# Redesigning a minibinder against a death-on-curing family toxin

The target is a death-on-curing family toxin from a type II toxin-antitoxin system of Pseudomonadota, possibly a single domain of the full protein.

Target sequence: MHHKIETVEVEGNWYNTEKATDFVVSSFKELSIEEISNINKSYGGSHTLTDEIGTILANMSYRENFYDKIAVAIRDIAGRHLFNDGNKRTAQTVVEQLVNKNNMNLSPVQIRKVIDDVATGKLREIEDISRALKYEK

The starting binder had 69 residues and four helices: SLLEHFKEEGGSEESLKILKEFQDKAQKESKKEKPDKQKLLKEGAKAAKKTGDPLAVIVVLAIIINFFN

Computed backbone of the complex, before any changes:
């Protein structure tokens, strides 16, 4: 079970994490619906099958931590077969661009390994996908 | 990104360097099988105090949320 930090003691003072959560939300650099659509078109796709791109972005926004946001993107694009074609390559490029835009460190090789495991059904739940993204072998 | 947003909110280059070092530590810790969140909170409090910037405590907490919440 994922335990969120809602209050924390720092140097004898207690803090509500609400302002910090607001800071995280304000700092996150997203991809637009158009950017994701264009990435998929470059890999031979033409339309969505299982959801709307905007719903994927909304699902990501409900997650606070970066790895969970990326896990949602992988699950919804590659695991749930969002597009008619190019889903694994679309998921890879989307995640790589999010990693770059947010100045994060996550190797393309690890991203591909996780995407493959999600696409084949070896990983399904956000918690498991997120953990796999963190753990590099 | 968190540190770009900190700079946009008026964070100094000196404070940015300190918080960058903390962010790198937090990310490395987040990749461990058994992360020590309490150790990070202590290190983050020390980093925030070193900056003297009143926003820095919020940024330290945001970094932890970004990797752990």
């Amino acid at each position: 079970m994922h335990h969120k930090i809602e209050t924390v003691e720092v140097e004898g003072n207690w803090y509500n994490t609400e302002k910090a959560t607001d800071f995280v939300v304000s700092s996150f650099k997203e991809l637009s619906i158009e950017e994701i659509s264009n990435i998929n078109k470059s890999y031979g796709g033409s339309h969505t099958l299982t959801d709307e791109i905007g719903t994927i972005l909304a699902n990501m926004s409900y997650r606070e931590n970066f790895y969970d946001k990326i896990a949602v993107a992988i699950r919804d694009i590659a695991g749930r077969h969002l597009f008619n074609d190019g889903n694994k390559r679309t998921a890879q490029t989307v995640v790589e661009q999010l990693v770059n835009k947010n100045n994060m460190n996550l190797s393309p090789v690890q991203i591909r390994k996780v995407i493959d495991d999600v696409a084949t059904g070896k990983l399904r739940e956000i918690e498991d996908i997120s953990r796999a993204l963190k753990y590099e072998k | 990104s968190l540190l770009e947003h900190f700079k946009e909110e008026g964070g100094s280059e000196e404070s940015l360097k300190i918080l960058k070092e903390f962010q790198d530590k937090a990310q490395k810790e987040s990749k461990k099988e058994k992360p020590d969140k309490q150790k990070l909170l202590k290190e983050g409090a020390k980093a925030a105090k070193k900056t003297g910037d009143p926003l820095a405590v919020i940024v330290v907490l945001a970094i932890i949320i970004n990797f752990f919440n």

The site spanned the target helix bearing A20, F23, V24 and S27, the strands bearing V8 and Y15, and the segments E64 to Y67 and N102 to N105. All structures and effects on binding described here were predicted by computer, and none was measured.

Each step altered the best design so far, the incumbent, and was compared with it. Below, residues belong to the binder unless marked as the target's.

## Step 1: E to I at position 4, A to R at 45, N to F at 66, F to H at 67

E4 hydrogen-bonded to target N103, and A45 grazed target V10 and E11. In the fourth helix, N66 made a backbone hydrogen bond with target F66, while F67 lay against target Y67 and M104.

The variant ranked worse. F66 gained nonpolar contacts and R45 a salt bridge to target E11, but these perhaps could not offset lost bonds to target N103, N105, S27 and Y67.

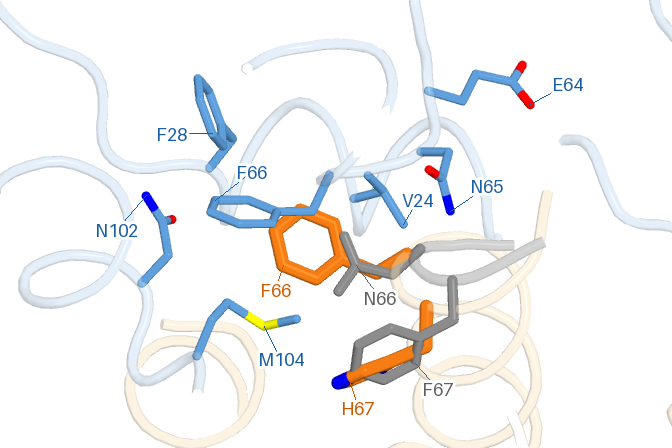
N to F at position 66 and F to H at 67 near target V24, F28 and M104, with old side chains gray, new ones orange and target residues blue. Here and below, any dashes link polar atoms that lie close in one sampled model; the text follows the consensus of the predictions, so the two can differ.

## Step 2: K to Y at position 31, V to Y at 59, N to V at 66

K31 bonded to the backbone of target N105, V59 touched target F23, and N66 held its backbone bond.

Predicted binding was far weaker, with no reliable placement of the binder. Tyrosine may have been too large for position 59.

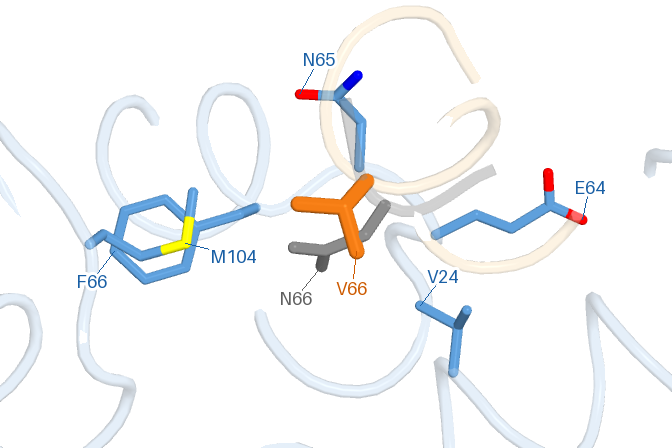
N to V at position 66, near target V24, F66 and M104.

## Step 3: L to P at position 2, L to P at 41, A to L at 45, L to F at 55

L2 rested on target F23, V24 and S27, L41 on target V8, and L55 on target F23; A45 made little contact.

This design came out far behind in the prediction and could not be placed with confidence. Proline lacks a backbone amide hydrogen and may have disrupted the helices.

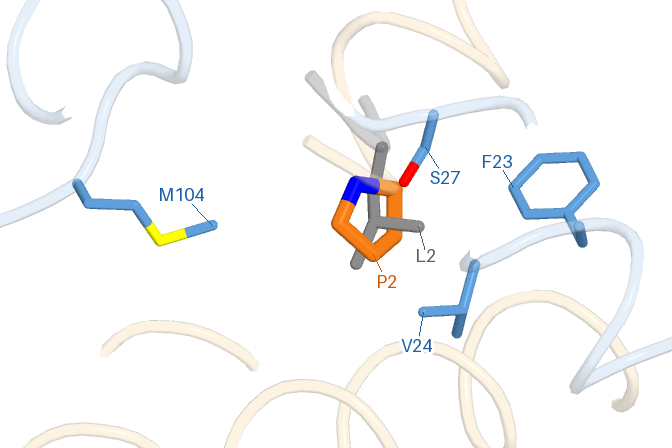
L to P at position 2, near target F23, V24 and S27.

## Step 4: E to S at position 4, L to M at 55, V to W at 57, A to F at 62

E4 bonded to target N103. Along the fourth helix, L55 met target F23, V57 target Y15, and A62 target A20 and F23.

The variant ranked far worse, and its position was uncertain. Large rings at 57 and 62 probably crowded a close-fitting helix face.

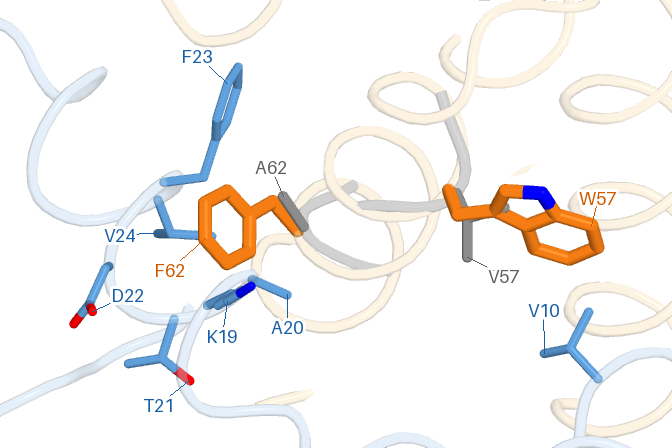
A to F at position 62 and V to W at 57, overlaid on the incumbent's pose near target V10, A20 and F23.

## Step 5: H to K at position 5, S to A at 30, L to I at 61

H5 lay against target F23, S26 and S27, S30 hydrogen-bonded to target Y67, and L61 touched target V8.

Predicted binding was stronger, making this the incumbent. K5 bonded to target S26, and I61 reached target Y15 and A20 as well as V8. A30 could not bond to target Y67, but Q27 now did, possibly compensating.

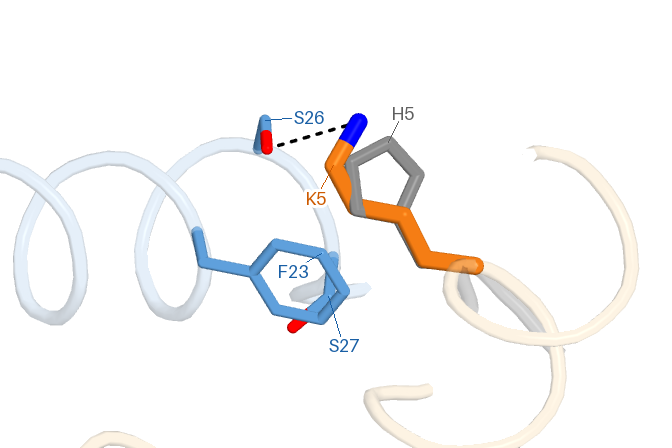
H to K at position 5, beside target F23, S26 and S27.

## Step 6: K to H at position 5, K to F at 31, A to L at 45, N to F at 66

K5 bonded to target S26, and K31 touched target K134 and formed a salt bridge with target E136. A45 hardly reached the target, and N66 offered its backbone bond.

The variant ranked better, and all four changes were kept. F66 preserved the backbone bond while nestling among target V24, F28, F66 and M104. F31 met target Y67 and K134, and H5 bonded to target S27. Burying nonpolar surface plausibly helped, although step 1 showed that F66 alone was no guarantee.

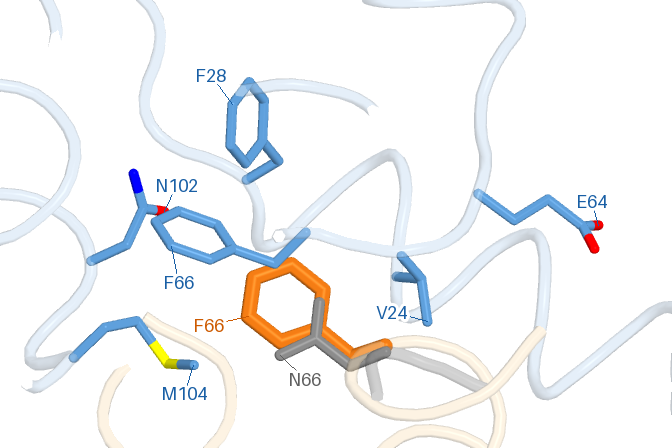
N to F at position 66, among target V24, F28, F66 and M104.

## Step 7: S to H at position 1, H to F at 5

S1 shared a backbone bond with target S27 and touched target N103. H5 also bonded to target S27.

The result was expected to be a far weaker binder, with no dependable pose. A larger first residue or the lost polarity at 5 may have unsettled this edge.

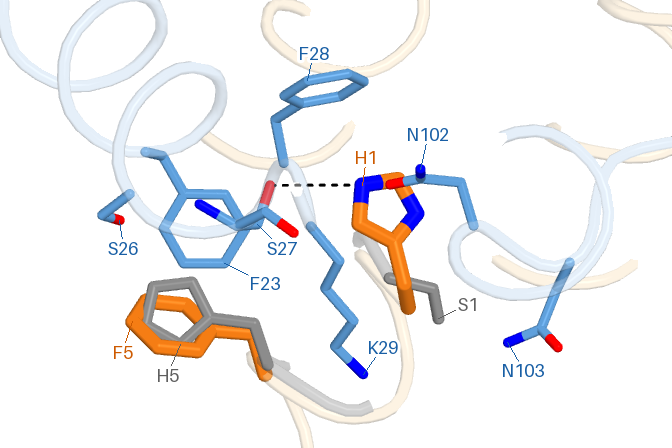
S to H at position 1 and H to F at 5, near target F23, S27 and N103.

## Step 8: F to M at position 31, K to Y at 49, L to F at 55, N to D at 69

F31 touched target Y67 and K134, K49 paired with target E11, and L55 met target F23. The terminal N69 bonded to target E64 and the backbone of target I5.

Predicted binding was much weaker. M31 and F55 retained their partners, but Y49 lost the salt bridge and D69 both hydrogen bonds. Target E64 may have repelled the aspartate.

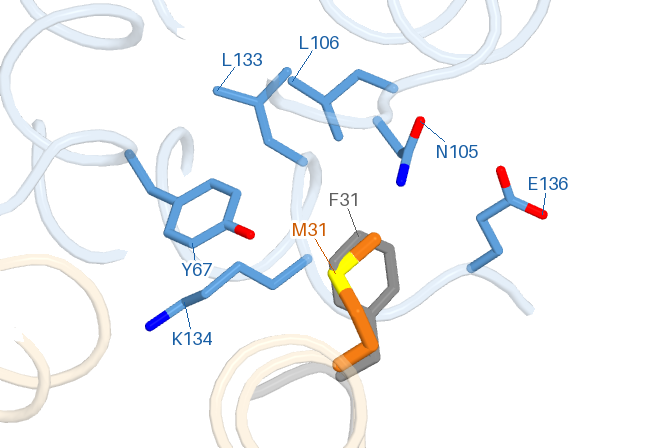
F to M at position 31, near target Y67 and K134.

## Step 9: F to K at position 31, F to N at 66, F to N at 68

F31 lay against target Y67 and K134, F66 occupied its nonpolar patch, and F68 only skimmed the target.

This variant ranked far worse. K31 and N66 made polar contacts, which apparently could not replace the aromatic packing. N68 remained peripheral.

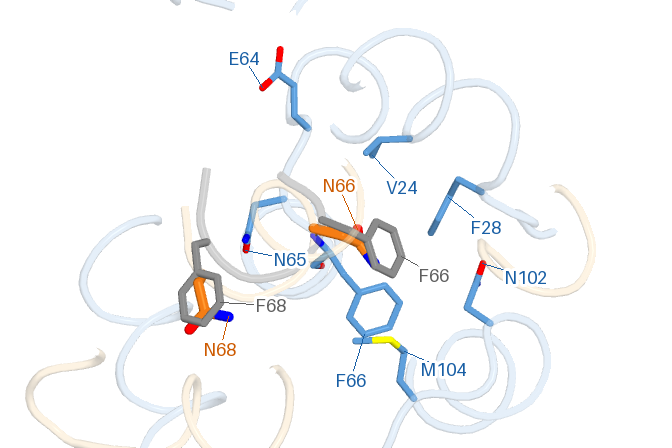
F to N at positions 66 and 68, near target V24, F28 and N65.

## Step 10: Q to F at position 27, K to R at 37, F to L at 66, F to Y at 67

Q27 and K37 bonded to the backbones of target N105 and H3, respectively. F66 covered its patch, and F67 touched target Y67 and M104.

The design came out behind in the prediction. R37 and Y67 largely preserved the old contacts. The likelier costs were F27 losing its bond and L66 falling short of target V24 and F28.

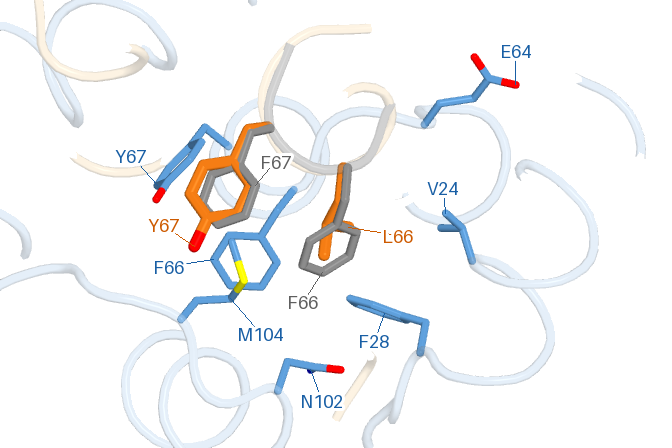
F to L at position 66 and F to Y at 67, near target V24, F28, Y67 and M104.

## Step 11: F to M at position 6, A to M at 30, L to T at 45, F to L at 66

F6, A30 and L45 only brushed the target, whereas F66 was well surrounded.

Predicted binding was weaker. M6, M30 and T45 all gained contacts, but L66 again missed target V24 and F28, suggesting that the patch suited a larger ring.

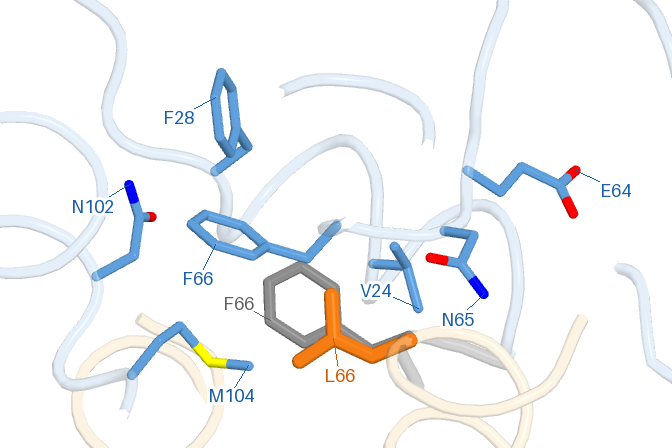
F to L at position 66, near target V24, F28 and M104.

## Step 12: A to S at position 30, F to L at 67

A30 grazed target Y67 and K134, while F67 leaned on target Y67 and M104.

The pair came out ahead in the prediction and was carried forward. S30 regained its bond to target Y67, and the L67 backbone bonded to target N65. Q23 bonded to the backbone of target N103, and Q27 settled against target M104 and N105. The smaller leucine may have let the second helix approach more closely.

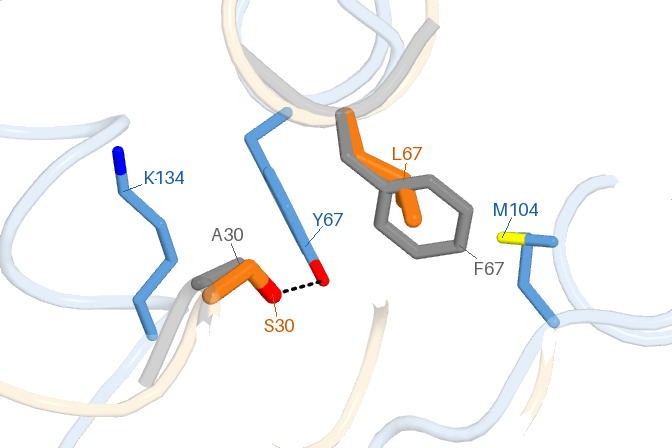
F to L at position 67 and A to S at 30, near target Y67, M104 and K134.

## Step 13: L to I at position 45, N to Q at 69

L45 now touched target V10 and Y15, and N69 met target I5 and bonded to target E64.

The variant ranked worse. I45 kept both partners, but Q69 lost the bond, probably because its longer side chain misplaced the amide.

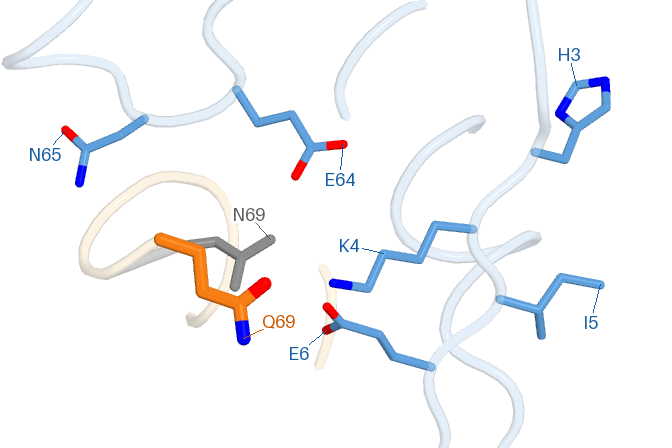
N to Q at position 69, near target I5 and E64.

## Step 14: L to F at position 2, E to N at 8, F to I at 68, N to M at 69

L2 rested on target F23, V24 and S27, E8 and F68 were peripheral, and N69 bonded to target E64.

A far weaker binder was predicted. F2 kept its partners, but neighboring S1 lost its hold on target S27, N102 and N103, and M69 lost the terminal bond. Loosening both ends of the chain may explain the drop.

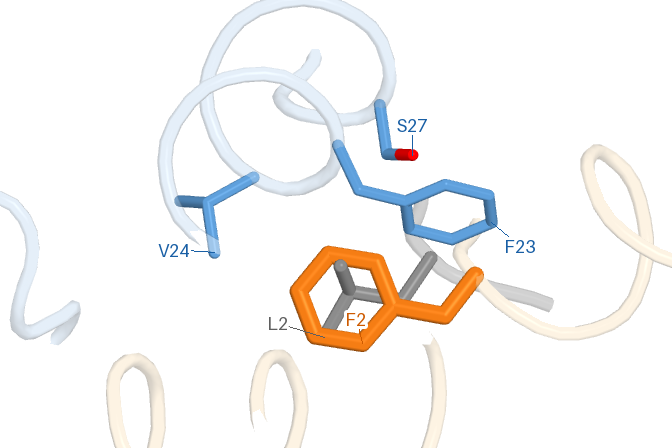
L to F at position 2, against target F23, V24 and S27.

## Step 15: L to Y at position 41, K to Y at 42

In the third helix, L41 touched target V8 and K42 target V10.

Predicted binding was weaker. Both tyrosines widened their reach, to target V10 and E11 respectively, while Q23 lost its bond to target N103. The contacts offered no clear explanation.

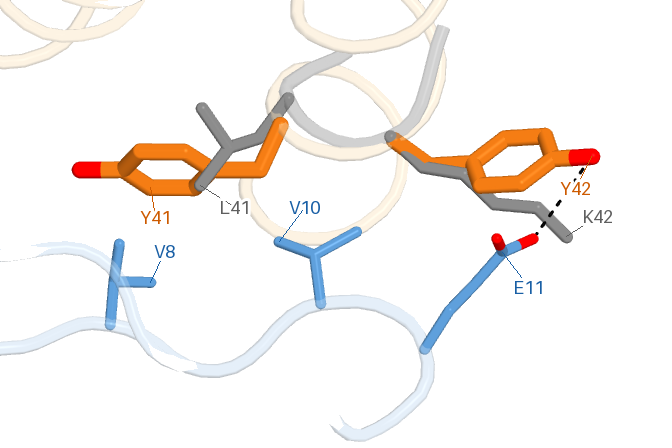
L to Y at position 41 and K to Y at 42, over target V8, V10 and E11.

## Step 16: Q to S at position 27, L to F at 41, K to W at 49, V to W at 59

Q27 bonded to target Y67 and N105, and K49 to target Y15. L41 met target V8, and V59 target F23.

The variant ranked far worse and had no trustworthy pose. Serine was probably too short to replace Q27, and a ring at 59 may again have been too bulky.

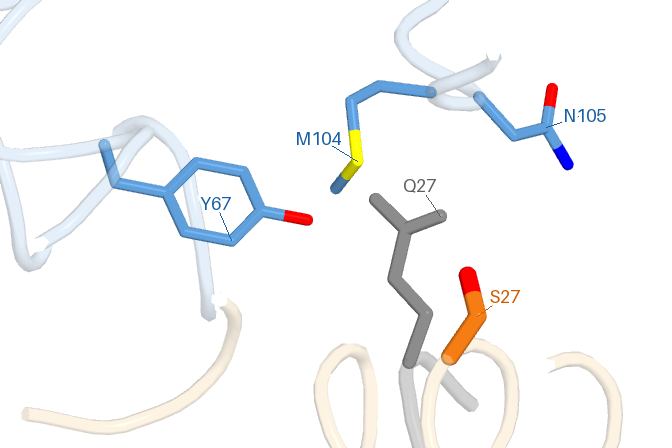
Q to S at position 27, near target Y67, M104 and N105.

## Step 17: I to S at position 61, I to V at 65, F to A at 66

I61 touched target Y15 and A20, I65 touched target A20, V24 and E64, and F66 covered its patch.

This design fell far behind in the prediction. S61 made only glancing contact, V65 lost target A20, and A66 packed against target V24 alone. Shrinking all three probably hollowed out the interface.

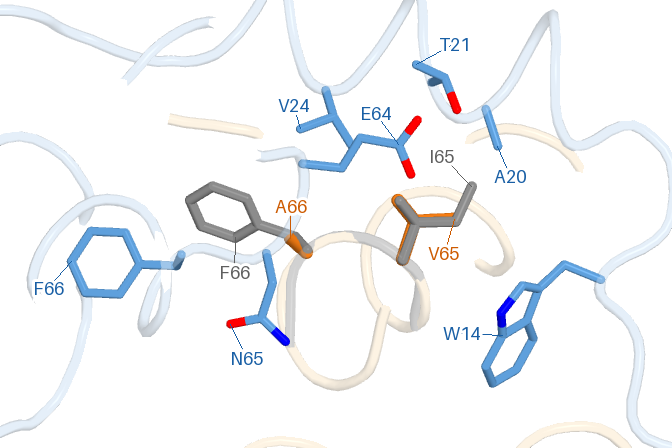
F to A at position 66 and I to V at 65, near target A20, V24 and F66.

## What this target wants from a binder

The best design came from step 12: SLLEHFKEEGGSEESLKILKEFQDKAQKESFKEKPDKQKLLKEGLKAAKKTGDPLAVIVVIAIIIFLFN

It ranked far better than the start and had a confidently predicted interface. Its net changes were K to F at position 31, A to L at 45, L to I at 61, N to F at 66 and F to L at 67.

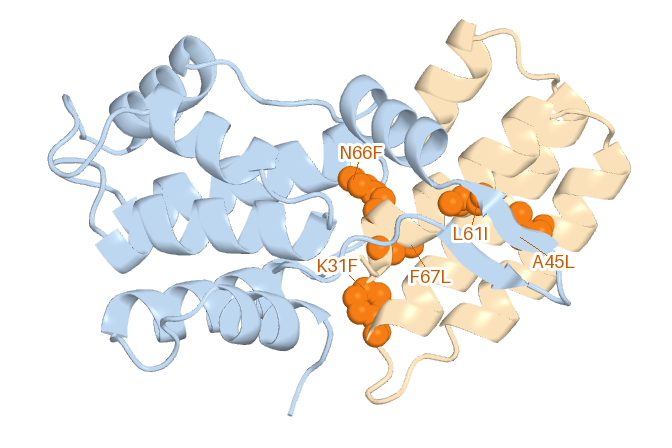
The final complex, with the target pale blue, the binder pale orange and side chains that differ from the start as orange spheres.

Because changes always came in groups, individual preferences remain inferences. The predictions favor a nonpolar fourth helix against target Y15, A20, F23 and V24, with compact residues at 57, 59 and 62 and isoleucines at 61 and 65. They favor phenylalanine at 66, reaching target V24, F28, F66 and M104, with leucine at 67 and phenylalanine at 31 beside target Y67.

Around this core they favor well-placed hydrogen bonds: S1 to target S27 and N103, Q27 to target N105 and Y67, S30 to target Y67, K49 to target Y15, and N69 to target E64. Histidine or lysine appeared to suit position 5. The predictions argue against prolines in helices, large rings at 41, 57, 59 or 62, a smaller residue at 66, and replacing N69.